Q: The target is bacterial cyclic pyranopterin monophosphate synthase: MSKLTHLDEQGNARMVDVGGKPVTRRTAVATGRIAMSAEALSAIRDGEVPKGDVLAAARIAGIMAAKKVGELIPLCHPLALDSVSIEFAFDDGGLRATATATLDGKTGVEMEALTATSVALLTIYDMAKAIDKAMTIADIRLLSKTGGKSGDWRAPA

The starting binder is a nanobody, numbered sequentially like the target: QLQLVETGGGLVKPGGSLRLSCVVSGFKFGKSVMAWVRQAPGKELEWVSTIVPALGTTYYEDSVRGRFTISTDNAKNTLYLQMSSLKPEDTAVYYCARLLSTYSSSGLSFDPWGQGTQVTVSS

Folding the sequences together gives this model.
């Protein structure tokens, strides 16, 4: 049961009450990108980063951060996630991370997907910064959510 | 040739302690993300703990947090799991594994695996 998520009439924080909502399969997908030099990108692709396996480290860090959203984001309550996954895609000049979070529950998992994405990208930066300190994280956003009472949502194309 | 060899399992009473070891050869241990995974009788595999040796960061499944400690000795290519306050529900075969970096969309994937070491917690 939720305790605090919004402000009341007096400006005090409160959580949204989700106790009357049905338990449904809730899914959220978020994405983000880190731009980098060709040297850094090649090093990650070829497994040549001195600190080691960048994508393995980023994946576990992002997944575990999603499980800790209640500790990291004020006004988010802890959730028992069923799954979190993170996919990576290379493009010209960077890497895109896309996280999917799911649970059977009464509240959405948008913040979990966004946090997984964000922490995965921060981990890529931390692992590769000796090669490129100018890497830029951008375009962190929600792509979709499903299973909520208000219906499915998808970001505009 | 890739090898992971687990040792240190055994029978222990509830509340006891064990230290598991995993000696790794055939890949760059210090640059790999390493994990312990367990399988209780009749149950699915359960992730237990992961370490990123280059960063020194560690991660734990909630039921073992505060009781288990993952660590490495990079000079010996050895992964450890120190287990304390053991409970009957910790009874399982414990596997050492490397977390894959490859493009897999199904979540965490592990390759290679050890043969496992049995931990039994019972009165």

A: All structures and binding effects here are computed predictions that only experiments could confirm.

Q: Is the first trial, Y59A with L99F in the binder, likely to gain or lose affinity?

A: It is predicted to lose a great deal. In the parent, CDR2's Y59 lies against target helix residues I60, A61 and M64, while CDR3's L99 meets target A56 and I60. The variant has no reliable pose. Removing one ring may uncover the helix and adding another may crowd it, but the effects cannot be separated.

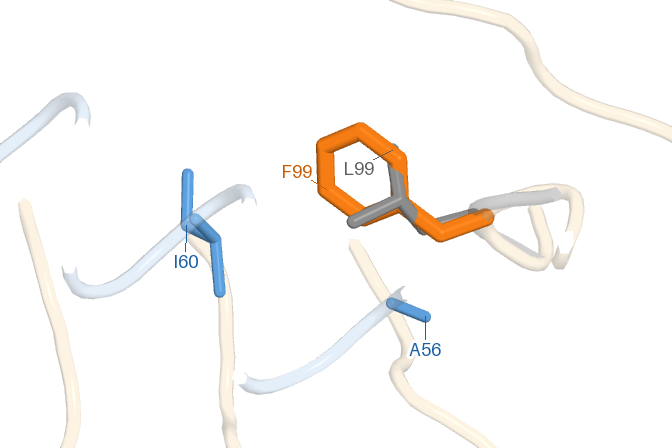
L99F near target A56 and I60, with the variant laid onto the parent's pose, the old side chain gray, the new one orange and target residues blue. Here and below, any dashes link polar atoms that lie close in one sampled model; the text goes by what most predictions agree on, which may be fewer bonds.

Q: How do K31N and Y103W alter the way the binder recognises the target?

A: Predicted recognition worsens sharply. The parent's K31, in CDR1, rests on target G52 and forms a backbone hydrogen bond with target D53, while Y103 in CDR3 only grazes target F88. The variant cannot be placed with confidence, so contacts do not reveal which mutation is responsible.

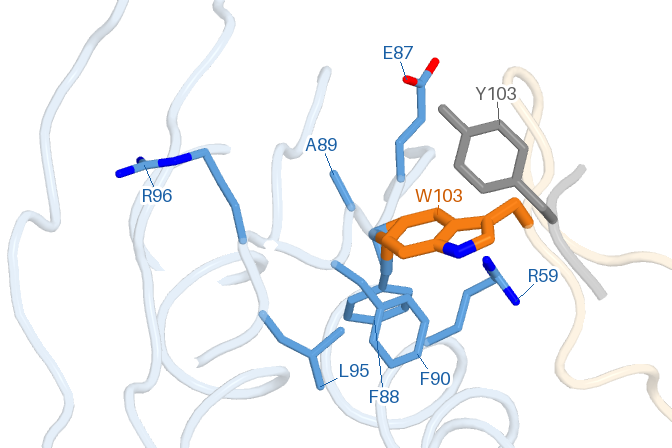
Y103W with target residues including R59, E87, F88 and F90.

Q: Do K31M and L55V leave binding unchanged?

A: No, predicted binding goes down. Binder M31 keeps the contact with target G52 and the backbone bond to D53. In CDR2, shortening residue 55 moves its contact from target M127 to K51. Losing that hydrophobic partner could matter, as could losing the charge at binder position 31.

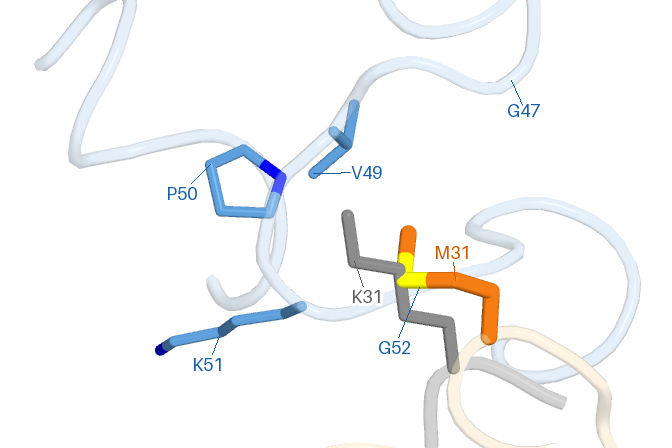
K31M beside target V49, P50, K51 and G52.

Q: Assess whether V33I with Y103F is likely to gain or lose affinity.

A: It is expected to lose affinity. In CDR1, I33 touches target A56 and A57 just as valine does. Binder F103, lacking the hydroxyl, settles against target R45, L55 and F90, and the binder's own L55 reaches target T123. However, binder K31 loses its hold on target G52 and D53, which may outweigh the added packing.

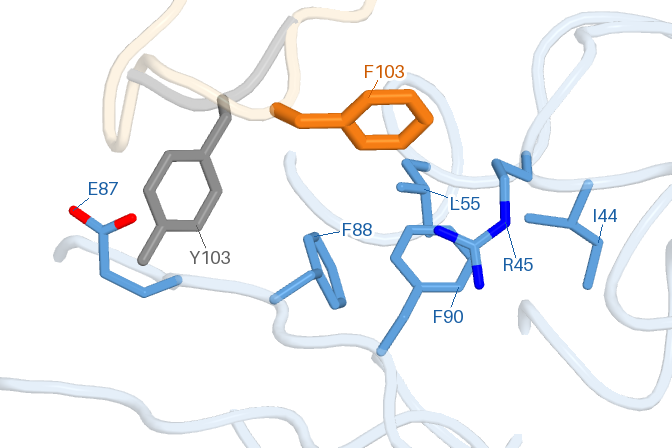
Y103F among target R45, L55, F88 and F90.

Q: How does S101V alter recognition?

A: Modelled recognition worsens. S101, in CDR3, hydrogen-bonds to target D53 and touches A56. Valine has no hydroxyl for that bond and meets target L55, A56, R59 and F88. The pose shifts: binder G107 gains a backbone bond to target R59, but binder L99 and L108 leave target I60. The new contacts seem a poor exchange.

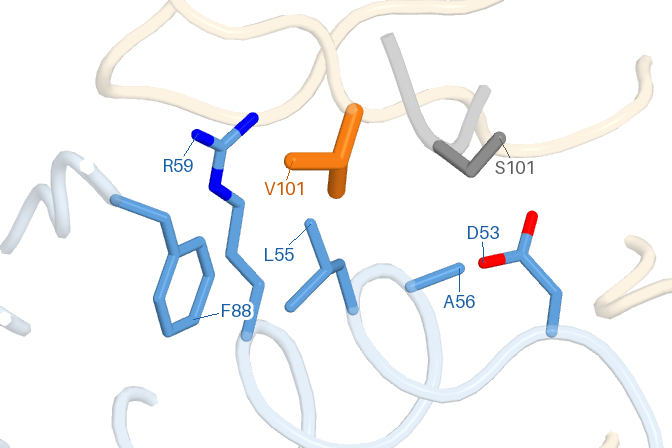
S101V with target D53, L55, A56, R59 and F88.

Q: Does V33A leave binding unchanged?

A: No, binding is expected to fall. Alanine loses valine's steady contact with target A56 and A57, probably because it is too short. Binder L55 picks up target A57 and T123, and binder S101 adds a backbone bond to target D53. Meanwhile, binder K31 loses its own bond to D53, and binder L99 leaves target I60.

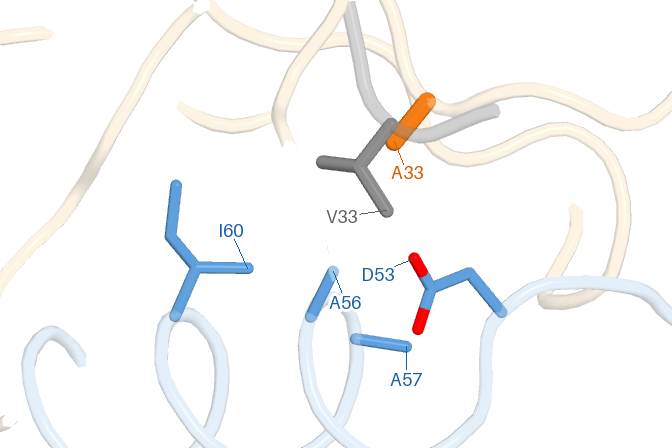
V33A facing target D53, A56, A57 and I60.

Q: Is the Y103A variant likely to gain or lose affinity?

A: It is predicted to gain affinity, and it becomes the parent. Where tyrosine only brushes target F88, alanine nestles against F88 and F90, although binder L108 loses touch with target R59. A small side chain plausibly lets CDR3 approach the target strand more closely.

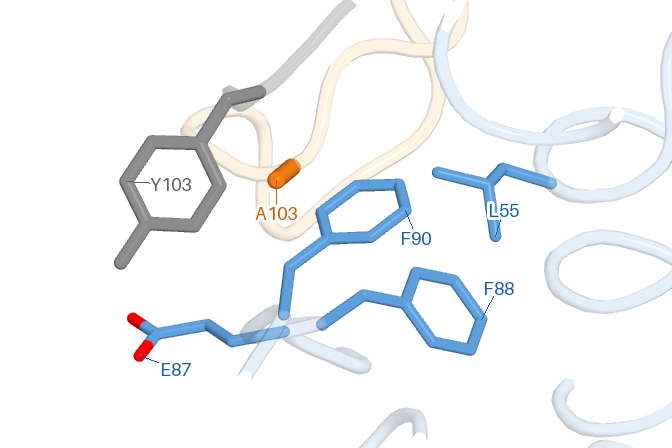
Y103A beside target L55, E87, F88 and F90.

Q: What do V33E and L108I do to recognition?

A: It is predicted to become much worse, and no dependable pose emerges. In the parent, V33 faces target A56 and A57, and CDR3's L108 lies against target I60 and I63. Burying a charge against alanines would be costly, and isoleucine's branching may fit poorly, but neither mutation is tested alone.

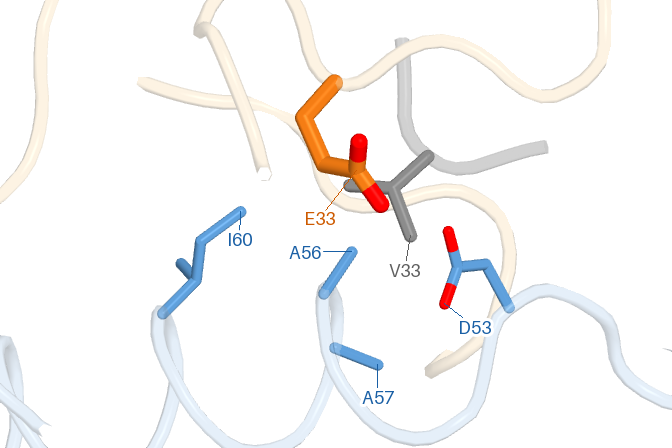
V33E near target D53, A56, A57 and I60.

Q: Does L100T leave binding unchanged?

A: No, computed binding goes up, and the mutation is carried forward. At this CDR3 position, leucine skims target R59, and the smaller, more polar threonine skims A56 and R59. Such faint contacts do not explain the gain.

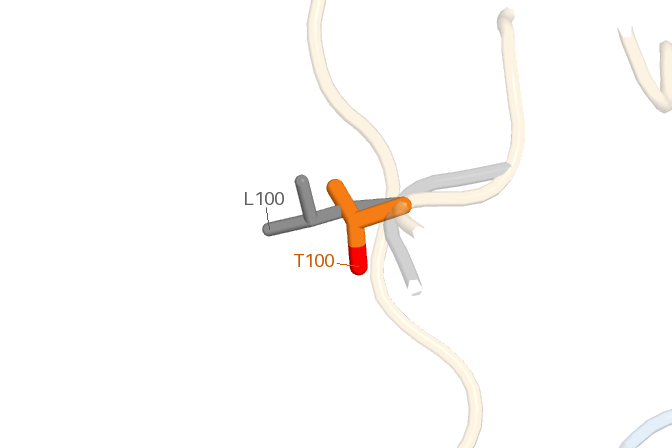
L100T, with no target residue close enough to be drawn.

Q: Assess the likely affinity of A54I combined with A103Y.

A: A large loss is predicted. CDR2 residue 54 touches target K51 either way. The parent's A103 sits against target F88 and F90 and now bonds backbone to backbone with F88, whereas tyrosine merely grazes target R59 and E87. The pose moves, and binder S106 loses its backbone bond with target I86. Bulk at 103 probably disrupts this strand pairing, consistent with Y103A, though A54I may contribute.

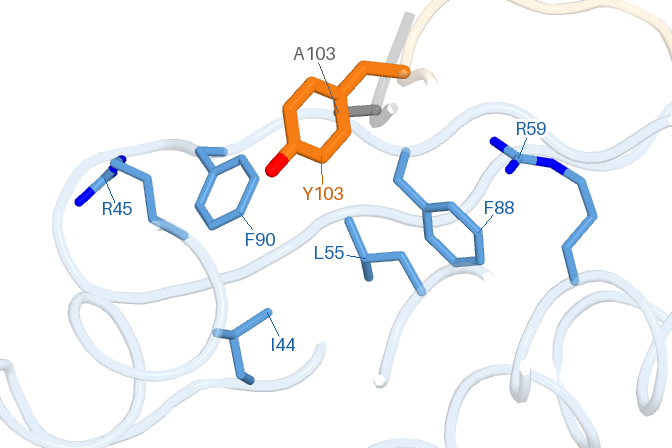
A103Y among target R45, L55, R59, F88 and F90.

Q: How does L108Y alter the way the binder recognises the target?

A: Predicted recognition worsens greatly. Like leucine in the current parent, tyrosine contacts target R59, I60 and I63. It adds a backbone bond with target A13, and binder S101 bonds to target R59. Yet binder K31 loses its backbone bond with target D53, and binder Y59 leaves target A61. Accommodating the ring may strain the rest of the interface.

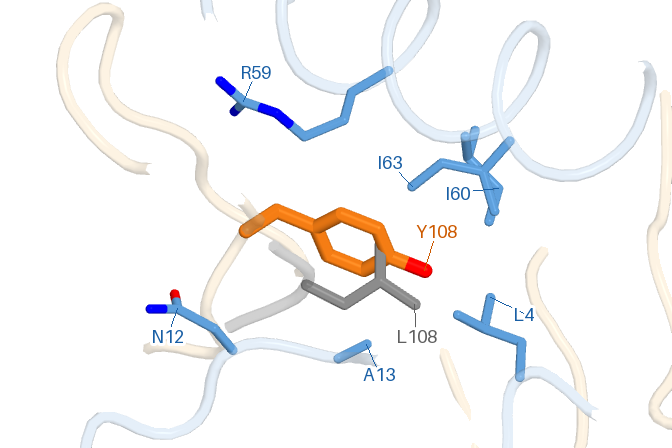
L108Y near target A13, R59, I60 and I63, with the parent laid onto the new pose.

Q: Is binding the same after L99V?

A: No, modelled binding drops. Leucine reaches target A56 and I60, while the shorter valine makes only glancing contact with target D53 and A56. The backbone bond between binder K31 and target D53 also disappears. Leucine's length seems necessary to reach the helix.

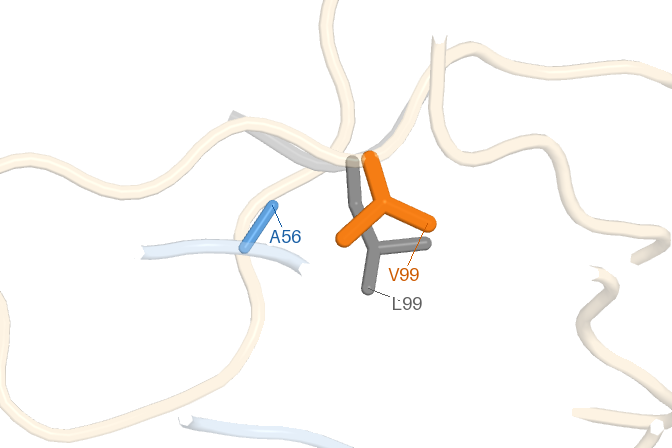
L99V beside target A56, with the parent laid onto the new pose.

Q: Is the Y59M variant predicted to gain or lose affinity?

A: A substantial loss is expected. Methionine still meets target I60, A61 and M64, but binder T50 loses target I60. New hydrogen bonds, from binder K31 to the target's P50 backbone and from binder S101 to target R59, do not compensate. A flat, rigid ring may cover this helix better than a flexible chain.

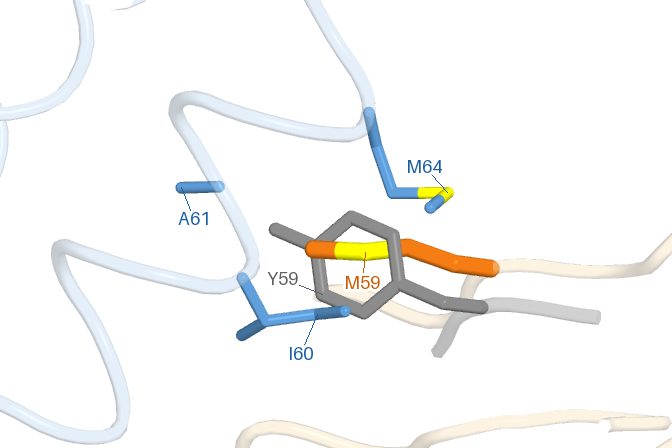
Y59M against target I60, A61 and M64.

Q: How does V33Y affect recognition?

A: Computed recognition is far worse. Valine fits against target A56 and A57, whereas the tyrosine variant has no trustworthy pose. There is probably too little room for a ring so close to the helix.

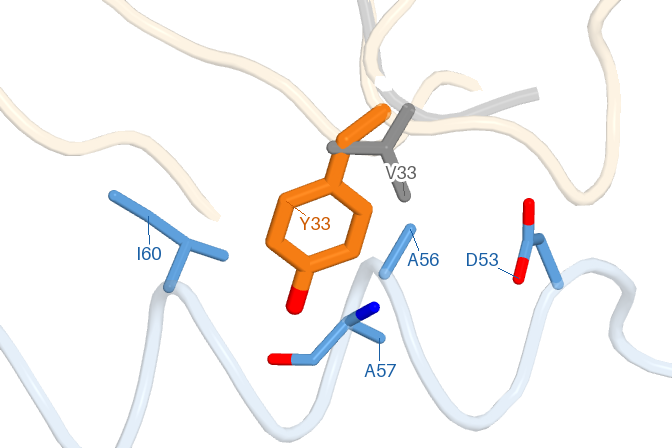
V33Y near target D53, A56, A57 and I60, with the variant laid onto the parent's pose.

Q: Do L55M and S105K leave binding unchanged?

A: No, predicted binding rises, and both enter the parent. Binder residue 55 trades target M127 for D126. In CDR3, S105's backbone bond to target R59 gives way to lysine lying across target strand residues S85, E87 and T100. The pose shifts, binder S104 gains a backbone bond to R59, and binder V52 leaves target A57. Lysine's length and charge may suit the surface around acidic E87, but this trial alone cannot divide the credit.

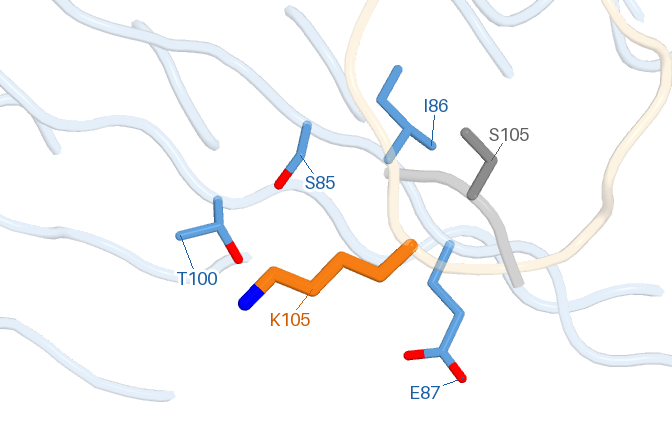
S105K with target S85, I86, E87 and T100, with the parent laid onto the new pose.

Q: Assess whether A54E with Y59W is likely to gain or lose affinity.

A: It is expected to lose affinity. Binder E54 still touches target K51, with no salt bridge evident, and W59 covers target I60, A61 and M64 as tyrosine does. Binder M55 gains target K51 and M127, while binder K31 loses target G52. These contacts offer no clear explanation.

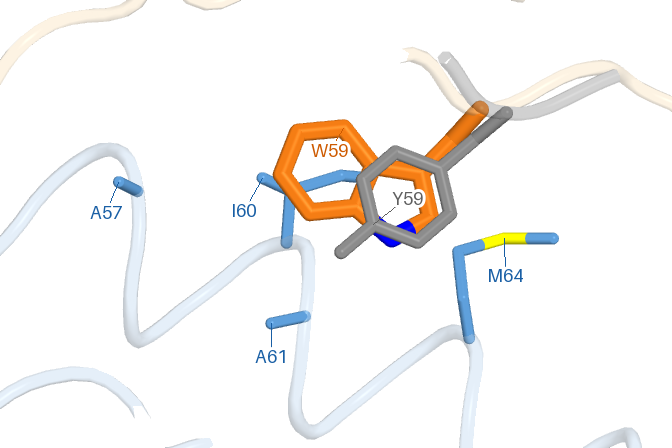
Y59W beside target A57, I60, A61 and M64.

Q: How does K105S alter recognition?

A: Recognition is expected to worsen. Serine regains its backbone bond to target R59 but gives up target S85, E87 and T100, and binder S104 and S106 lose their backbone bonds to R59. Renewed contacts of binder V52 with target A57 and binder A103 with target F90 do not offset this. Since M55 stays, the reversal suggests that lysine helps in its own right.

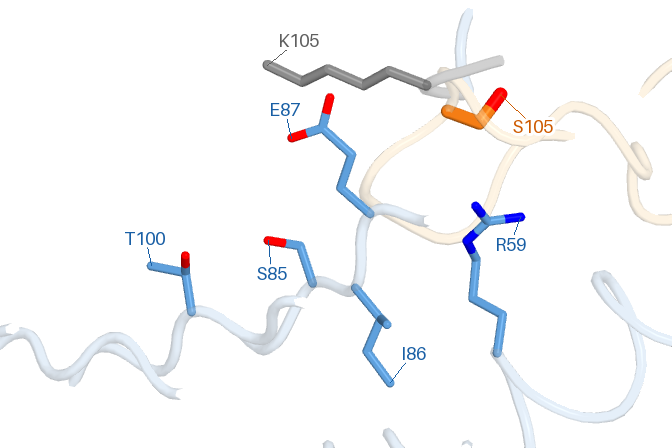
K105S near target R59, S85, I86, E87 and T100.

Q: Does S101R leave binding unchanged?

A: No, computed binding goes down. Arginine replaces serine's hydrogen bond to target D53 with a salt bridge, leans against that residue, and bonds to the backbone of target R45. These attractive contacts do not explain the loss, though confining and desolvating a long, charged side chain may cost more than they return.

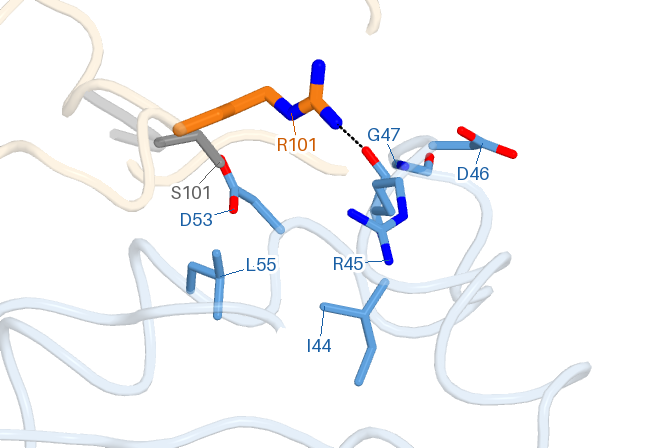
S101R with target residues including R45, D53 and L55.

Q: Which design comes out best overall?

A: The one carrying L55M, L100T, Y103A and S105K. It has a confidently modelled interface and is predicted to bind far better than the starting nanobody.

Its sequence is: QLQLVETGGGLVKPGGSLRLSCVVSGFKFGKSVMAWVRQAPGKELEWVSTIVPAMGTTYYEDSVRGRFTISTDNAKNTLYLQMSSLKPEDTAVYYCARLTSTASKSGLSFDPWGQGTQVTVSS

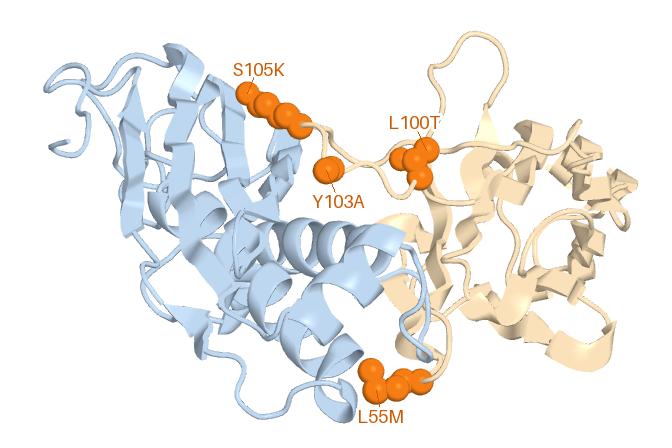
The whole final complex, with the target pale blue, the binder pale orange and side chains that differ from the start as orange spheres.

Q: What does this target want from a binder?

A: The predictions favor closely fitted hydrophobic cover for the target helix from A56 to M64. On the binder, that means compact valine at 33, tyrosine at 59 and leucines at 99 and 108, supported by W47 and T50. At target D53, they favor a backbone bond from binder K31 and a small hydrogen-bonding serine at 101.

They also favor CDR3 lying along the target strand, with binder A103 and S106 pairing with the backbones of target F88 and I86, and the loop's backbone bonding to target R59. Lysine at binder 105 reaches across the strand surface. Threonine at binder 100 helps for unclear reasons, while the separate contribution of binder M55 is unknown.

The predictions discourage rings at binder positions 33, 103 and 108, shorter side chains at 33 and 99, methionine at 59, and valine or arginine at 101. Extra local contacts often fail to improve predicted binding when the binder loosens its grip on the helix or on target D53.